# Side-chain changes in a minibinder for GrpE

The starting design is a 63-residue minibinder that lays two helices against a mostly helical surface of protein GrpE from Negativicutes.

Target sequence: MSENKEANSCEQELVLDAEEKEAAVDGAEAAGAGAASETEVERLLALVEEKNQLVNEQIDRFKRLQADFENFKRRTRQEKEELSNIVAQNILVEILPVIDNFERALQSAAAQDAASVLAGVQMIYRQFAGVMDKVGLTAIEAVGKPFDPQQHEAVMRVEDPEQPDGTIAEELQKGYSVRGKVIRPSMVKVVSN

Starting design: SNMTLNEKLVKIRKTYEKAMARTAELIAEAKKSGGDEAKRLILEALGVLGSALESLADILSSQ

Structure prediction before any mutation:
Amino acid sequence: MSENKEANSCEQELVLDAEEKEAAVDGAEAAGAGAASETEVERLLALVEEKNQLVNEQIDRFKRLQADFENFKRRTRQEKEELSNIVAQNILVEILPVIDNFERALQSAAAQDAASVLAGVQMIYRQFAGVMDKVGLTAIEAVGKPFDPQQHEAVMRVEDPEQPDGTIAEELQKGYSVRGKVIRPSMVKVVSN
Amino acid sequence: SNMTLNEKLVKIRKTYEKAMARTAELIAEAKKSGGDEAKRLILEALGVLGSALESLADILSSQ
């Protein structure tokens, strides 16, 4: 019921039962009703102004809240980037001894027999695997395991009478986790007989 | 422009798994071979591990 052009807006006057009240109010009360109507109009205009101020205050609070949220988003993104750099550096520090041993093995390989070179390669192989275990970056097991929606994403169903329903028949895309937190689920075909 | 941490970790694991599988293949082939061919295959396996380590360092140091 707000009005415009004219209008005005909201003009839903205080609707007395105006004809009923005017009929019950003779000339003196009609004059008093006219004065009361002007006083009611002034009171309603003051109320409208008060409500407009409250609306404007809420708009300003919303704008400040929106700005605070954008600042929070920016700060959170910056903190995430800083943490990502720290994690990358920590992983790189763990790899440095493996790189050192690779460089030693490469420098001496020409002067060594095959058995000695193999022992060096096997040491690097085990050291590399140990670093990956220490940082906790692992592949998610899929084929032959029960489907787990926390770790797998079923994209197809297949029939395989030799396997129970809900068993993963095939891995279409390898998933990965870090210390138990899934960073990418495995995409799998699930047995549904 | 830059890879997210999760994208880096996925790429690191894929690079590692590819290198470890290839190294195991080369070692198995070297055990079936003899002499200079066995040493050549073992040196190739060392090269596979070295390339993987270099790739991981590049991924981890990239922004």

Binder helix 1 runs from target S84 and V87, past the strand residues I183, Y176 and L137, to Y125 and L118. Helix 2 returns from target A114 along a largely hydrophobic stretch that includes V121, F102, F128, I95 and L92.

Each trial alters the template, meaning the best design so far. The structures and outcomes reflect how a predictive model sees the interface, and none is a laboratory measurement.

## Trial 1: R13->L and G50->P

What happens with leucine in helix 1 and proline in helix 2?

Result: Predicted binding is weaker. In the template, binder R13 lies against target L137 and Y176 and hydrogen-bonds to the L137 backbone, while binder G50 grazes target F102. The variant cannot be placed reliably. Proline may disrupt helix 2, but the two changes are not tested separately.

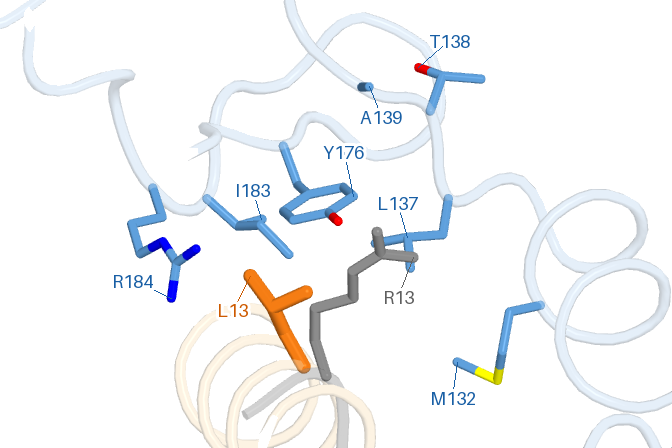
R13->L near target L137 and Y176, with the old side chain gray, the new one orange and target residues blue. Dashes in these pictures mark polar contacts in a single prediction; some don't hold up in repeat predictions, and the text doesn't count them.

## Trial 2: K14->Y and T23->W

How do two aromatic side chains fare on helix 1?

Result: The pair comes out behind in the prediction. Binder K14 touches target Y176 near the like-charged R184, and binder T23 rests on target Y125. No dependable pose emerges afterward. Tryptophan may be too bulky for threonine's place, though the tyrosine could also contribute.

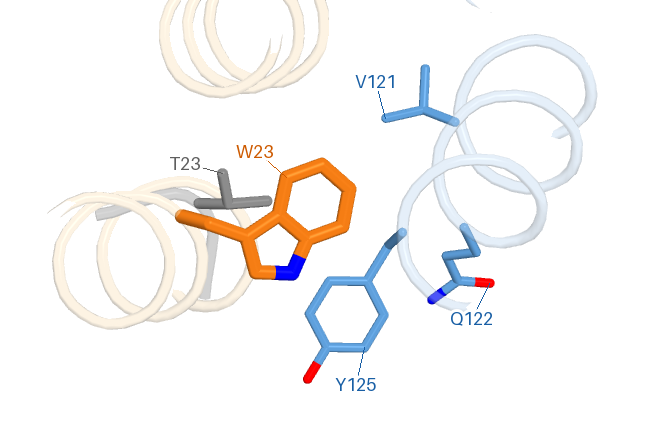
T23->W with target V121, Q122 and Y125.

## Trial 3: L9->Y and R13->K

What follows from adding a ring and exchanging one positive residue for another?

Result: Predicted binding is much weaker. Binder L9 sits against target L137 and I183, and binder R13 shares L137. The new contacts are too uncertain to read. Tyrosine might crowd this aliphatic patch, but its effect cannot be separated from lysine's.

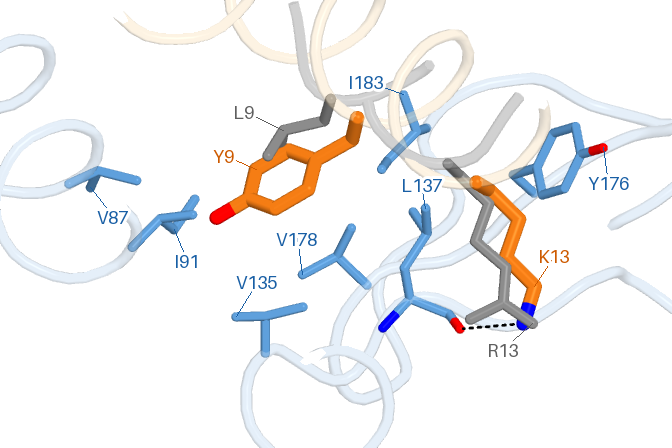
L9->Y and R13->K among target V87, L137, Y176 and I183.

## Trial 4: M20->F

How does phenylalanine compare with methionine here?

Result: This change is expected to hurt. Binder M20 lies against target Y125 and A129, whereas the variant finds no convincing position. A flexible chain may fit beside the target's ring in a way that a rigid phenyl group cannot.

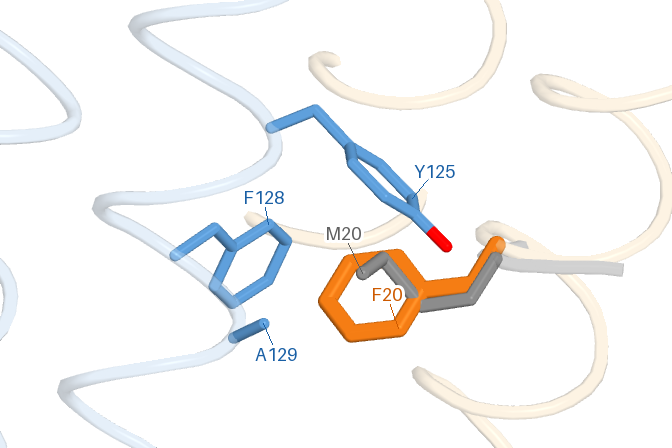
M20->F beside target Y125, F128 and A129.

## Trial 5: R13->P and A24->Q

What do proline and glutamine do in helix 1?

Result: The predicted effect is negative. Binder R13 contacts target L137 and Y176, while binder A24 only brushes target Y125. The variant's placement is uncertain. Proline lacks the backbone hydrogen that a helix uses for bonding, making it a plausible but unproven cause.

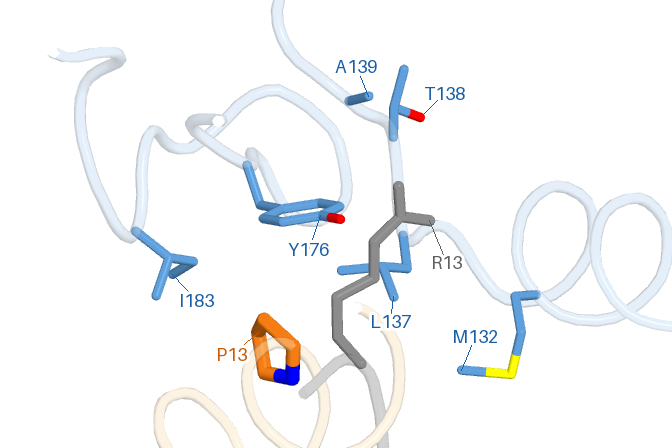
R13->P near target M132, L137 and Y176.

## Trial 6: L5->Y

What does tyrosine do near the start of helix 1?

Result: The variant comes out behind in the prediction, so the starting design remains the template. Binder L5 meets target S84 and V87 at one end of the interface. A large ring with a polar tip may fit poorly there, although there is no trustworthy pose to confirm this.

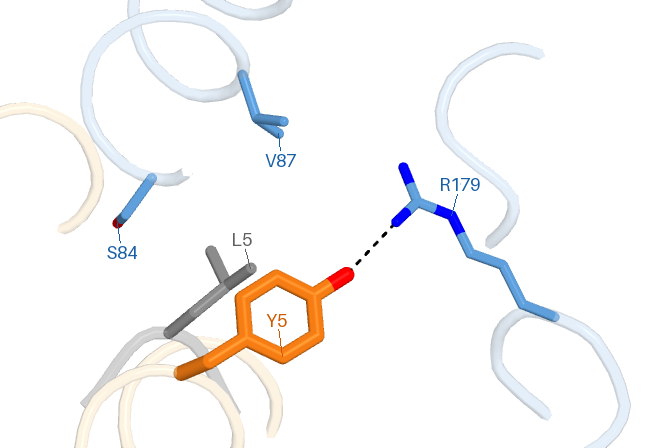
L5->Y with target S84, V87 and R179.

## Trial 7: K14->E and L56->I

What comes of reversing a charge and reshaping a leucine?

Result: Predicted binding is much stronger, and both changes enter the template. Binder K14 holds a positive charge near target R184, whereas E14 forms a salt bridge with it. Binder I56 keeps leucine's partners, target I95 and F128. Helix 1 also gains contacts with target M132 and I183 and loses some with L137, including the backbone hydrogen bond.

Turning repulsion into attraction is an appealing explanation, but neither change is tested alone, so the gain belongs to the pair.

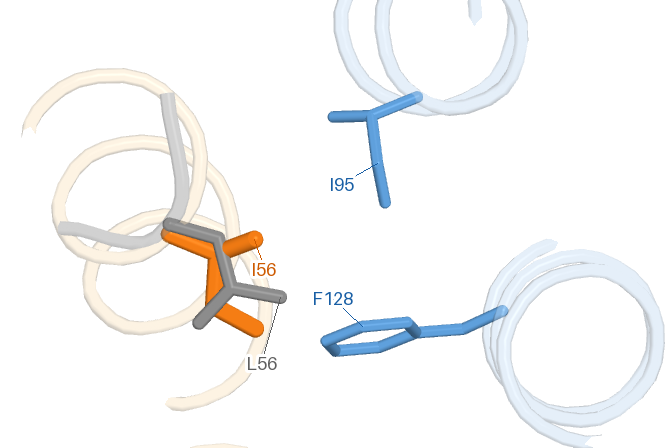
L56->I against target I95 and F128.

## Trial 8: R13->V

What if a short, branched side chain replaces arginine?

Result: Predicted binding is about the same, and the template stays. Binder V13 retains target L137 and Y176 but no longer reaches M132, and a few contacts shift elsewhere. Arginine's length and charge appear dispensable in this template.

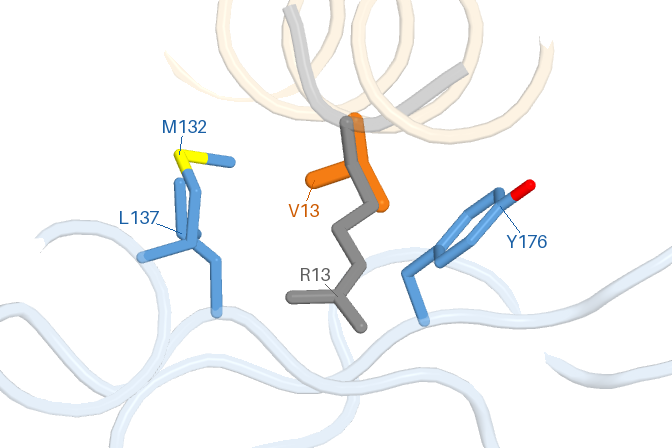
R13->V with target M132, L137 and Y176.

## Trial 9: L46->Y

How does an aromatic ring fare at this point on helix 2?

Result: The predicted effect is neutral, so leucine stays. Binder L46 nestles among target F102, A105, L106 and V121. Tyrosine keeps these partners, adds target V117 and hydrogen-bonds to the V121 backbone. The site seems to have room for a ring, but the added contacts bring no evident advantage.

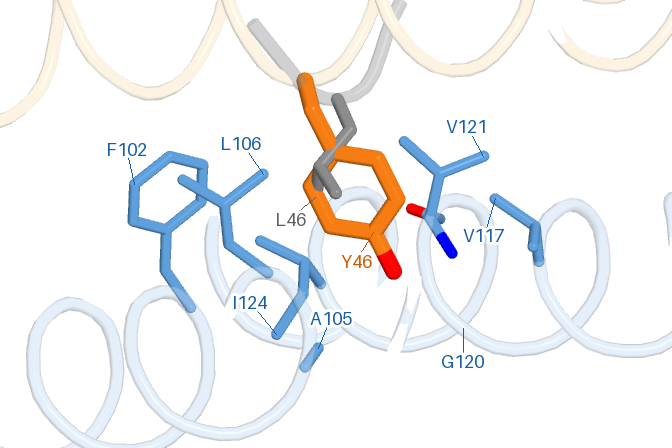
L46->Y among target F102, A105, L106, V117 and V121.

## Trial 10: L46->Q and L60->V

What happens when one leucine turns polar and another shrinks?

Result: The pair falls far behind in the prediction. Binder L46 occupies the patch around target F102 and V121, and binder L60 covers target A88, I91 and L92. The variant has no reliable placement. Burying an amide may be costly, valine may fall short of its partners, or both.

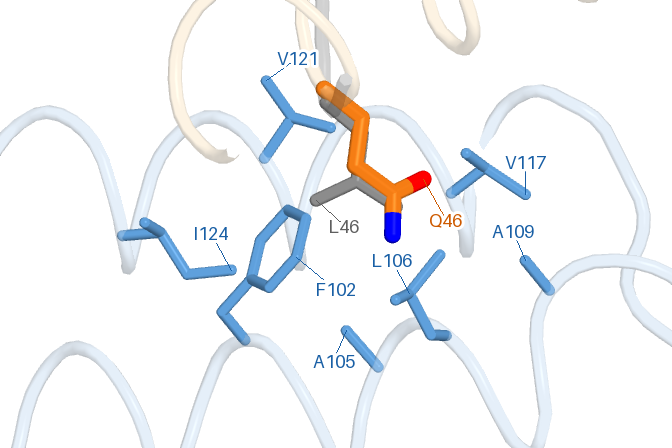
L46->Q with target F102, A105, L106 and V121.

## Trial 11: R13->Y

How does tyrosine compare with arginine beside the target's strands?

Result: The two come out about level in the prediction, and arginine is kept. Binder Y13 preserves contact with target M132, L137 and Y176 and extends to T138 and A139. Covering more of this surface seems to add little.

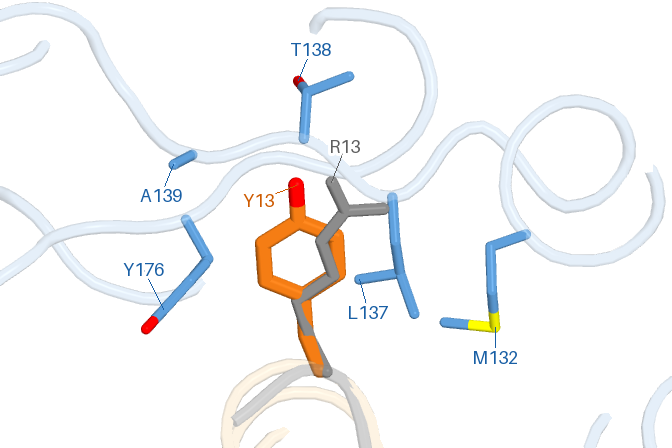
R13->Y beside target M132, L137, T138, A139 and Y176.

## Trial 12: L49->Y

What does tyrosine do in the middle of helix 2?

Result: It is expected to hurt greatly. In the template, binder L49 presses against target I124 and F128. With tyrosine, no clear binding arrangement emerges. This site may have less room for a ring or a hydroxyl than the one around binder position 46, a turn away.

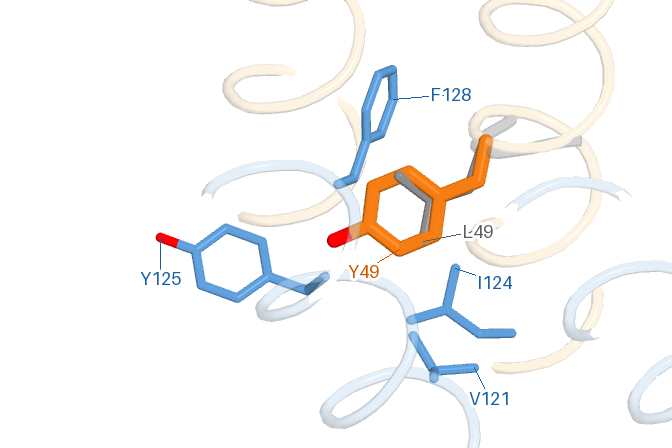
L49->Y among target V121, I124, Y125 and F128.

## Trial 13: A57->K

What follows when a small alanine becomes a long lysine?

Result: Predicted binding is essentially unchanged, and alanine stays. Binder A57 scarcely reaches target L92 and I99, while lysine lies against both. Elsewhere, the hydrogen bond to target L137 returns, binder I56 loses target I95, and binder E54 sits near the like-charged target E103. These gains and losses may cancel.

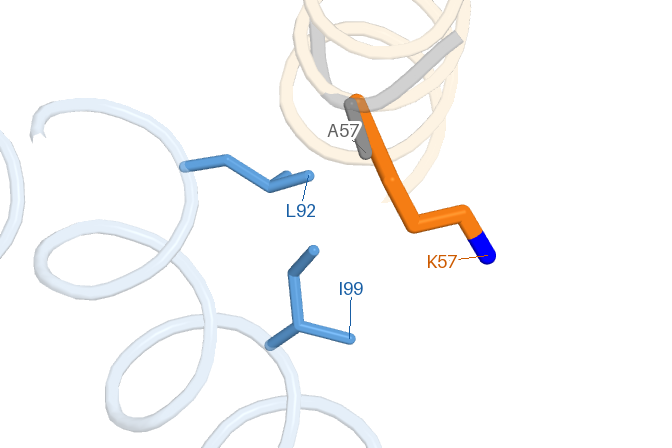
A57->K next to target L92 and I99.

## Trial 14: R13->I

What difference does isoleucine make in arginine's place?

Result: It is expected neither to help nor to hurt, and it is not adopted. Like valine, binder I13 holds target L137 and Y176 and gives up M132, though it also touches T138. Quite different side chains seem able to supply the nonpolar contact here.

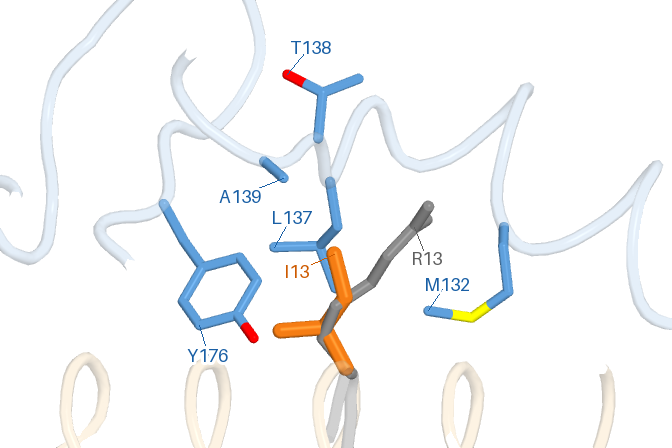
R13->I with target L137, T138 and Y176.

## Trial 15: L5->V and K39->S

What happens with shorter side chains at both ends of the interface?

Result: Predicted binding is weaker. Binder V5 keeps target S84 but trades V87 for N85. Binder K39 hydrogen-bonds to the backbone of target A109, A110 and Q112 and rests on A114, whereas serine merely grazes A114. Losing lysine's reach to the end of that target helix may matter, but the valine could share responsibility.

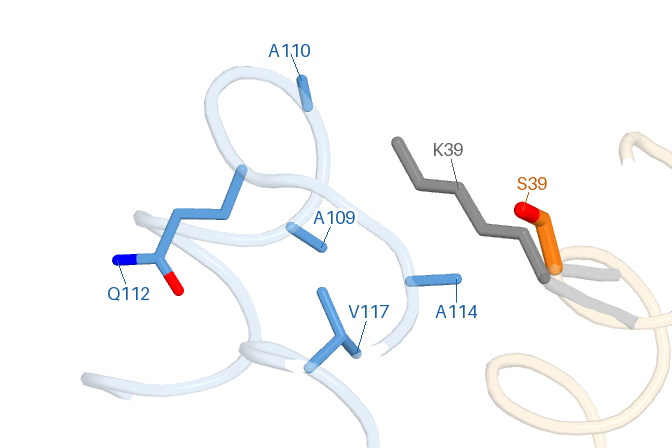
K39->S near target A109, A110, Q112 and A114.

## Trial 16: N6->V and I12->Y

How do valine and tyrosine fare together early in helix 1?

Result: The predicted effect is strongly negative. Binder V6 touches target I183, as asparagine does. Binder Y12 keeps target M132 and adds I91 and I95, while binder V10 loses target I183. The contacts do not explain so large a drop.

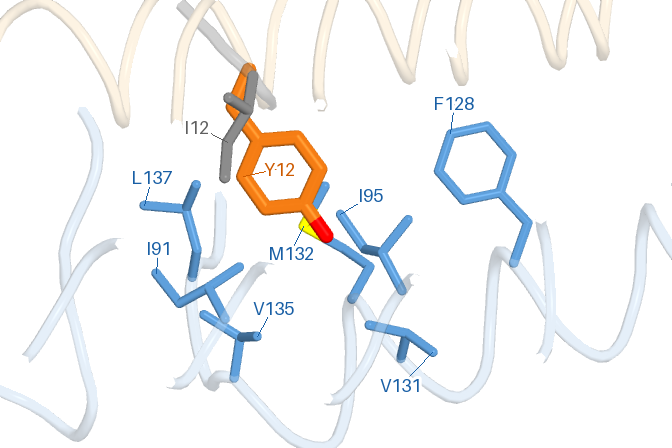
I12->Y among target I91, I95 and M132.

## Trial 17: Y16->R and T23->M

What if a ring gives way to a charge, and threonine to methionine?

Result: This variant comes out far behind in the prediction. Binder Y16 covers target F128, A129 and M132, and binder T23 meets target Y125. The new pose is unresolved. Arginine probably suits that hydrophobic patch poorly, although methionine's part is unknown.

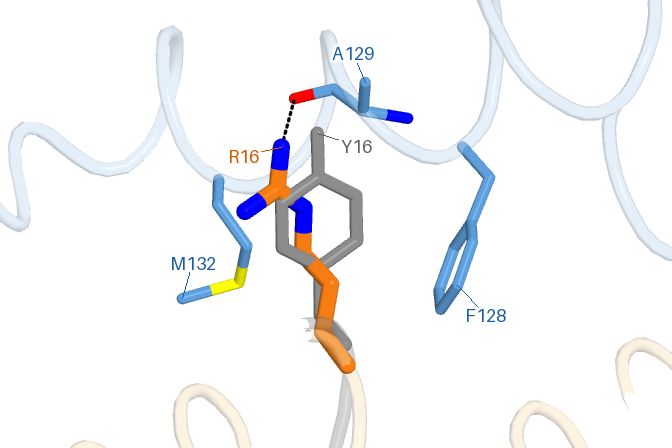
Y16->R with target F128, A129 and M132.

## Trial 18: I42->L

Does the position of a side chain's branch matter here?

Result: Predicted binding is stronger, and the change joins the template. Binder L42 touches the same target residues as isoleucine: A114, V117 and L118. Meanwhile, helix 1 exchanges some contacts with target M132 for L137 and regains the backbone hydrogen bond. Similar shifts accompany the neutral L46->Y, so leucine's shape or its greater preference for helices seems the likelier reason.

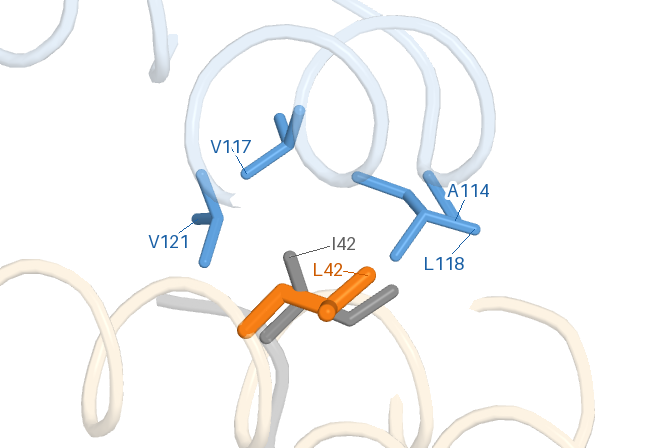
I42->L against target A114, V117 and L118.

## The design with K14->E, I42->L and L56->I

The template after trial 18 is the best of the series, with much stronger predicted binding than the starting design.

Final sequence: SNMTLNEKLVKIRETYEKAMARTAELIAEAKKSGGDEAKRLLLEALGVLGSALESIADILSSQ

Its interface is modelled with confidence. Beside the salt bridge from binder E14 to target R184, the unchanged binder E17 forms a salt bridge with target K174 and a hydrogen bond to Y176.

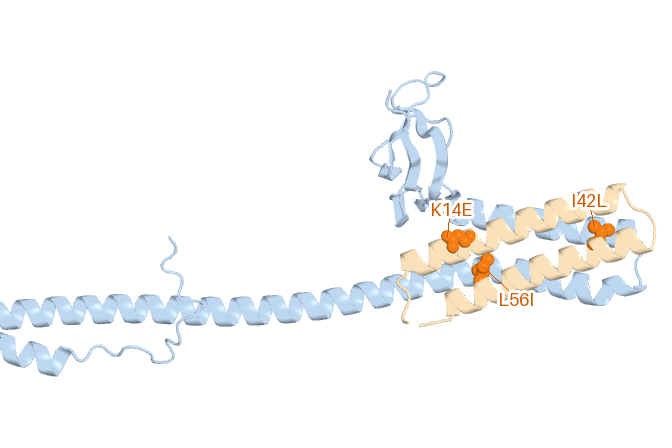
The whole final complex, with the target pale blue, the binder pale orange and side chains that differ from the start as orange spheres.

## What this target wants from a binder

The predictions favor a mainly aliphatic face on helix 2, made of binder L42, L46, L49, L53, I56 and L60. Leucine is preferred over isoleucine at 42 and over tyrosine at 49, while 46 accepts either leucine or tyrosine. The case for L53 rests on contacts alone. On helix 1, binder L5 and M20 fare better than the aromatic replacements tried, and L9, I12 and Y16 extend the hydrophobic surface.

Around this core, the predictions favor glutamate at binder position 14, facing target R184, and a long hydrogen-bond donor at binder position 39, though both lessons come from paired changes. Binder position 13 accepts arginine, valine, isoleucine or tyrosine, and 57 takes alanine or lysine.

The clearest changes to avoid are tyrosine at binder positions 5 and 49 and phenylalanine at 20. Paired trials also caution against proline within the helices, bulkier residues at 9, 12 and 23, arginine at 16, glutamine at 46, and shorter side chains at 39 and 60. Extra contacts alone do not ensure stronger predicted binding, and matching shape and charge appears to count for more.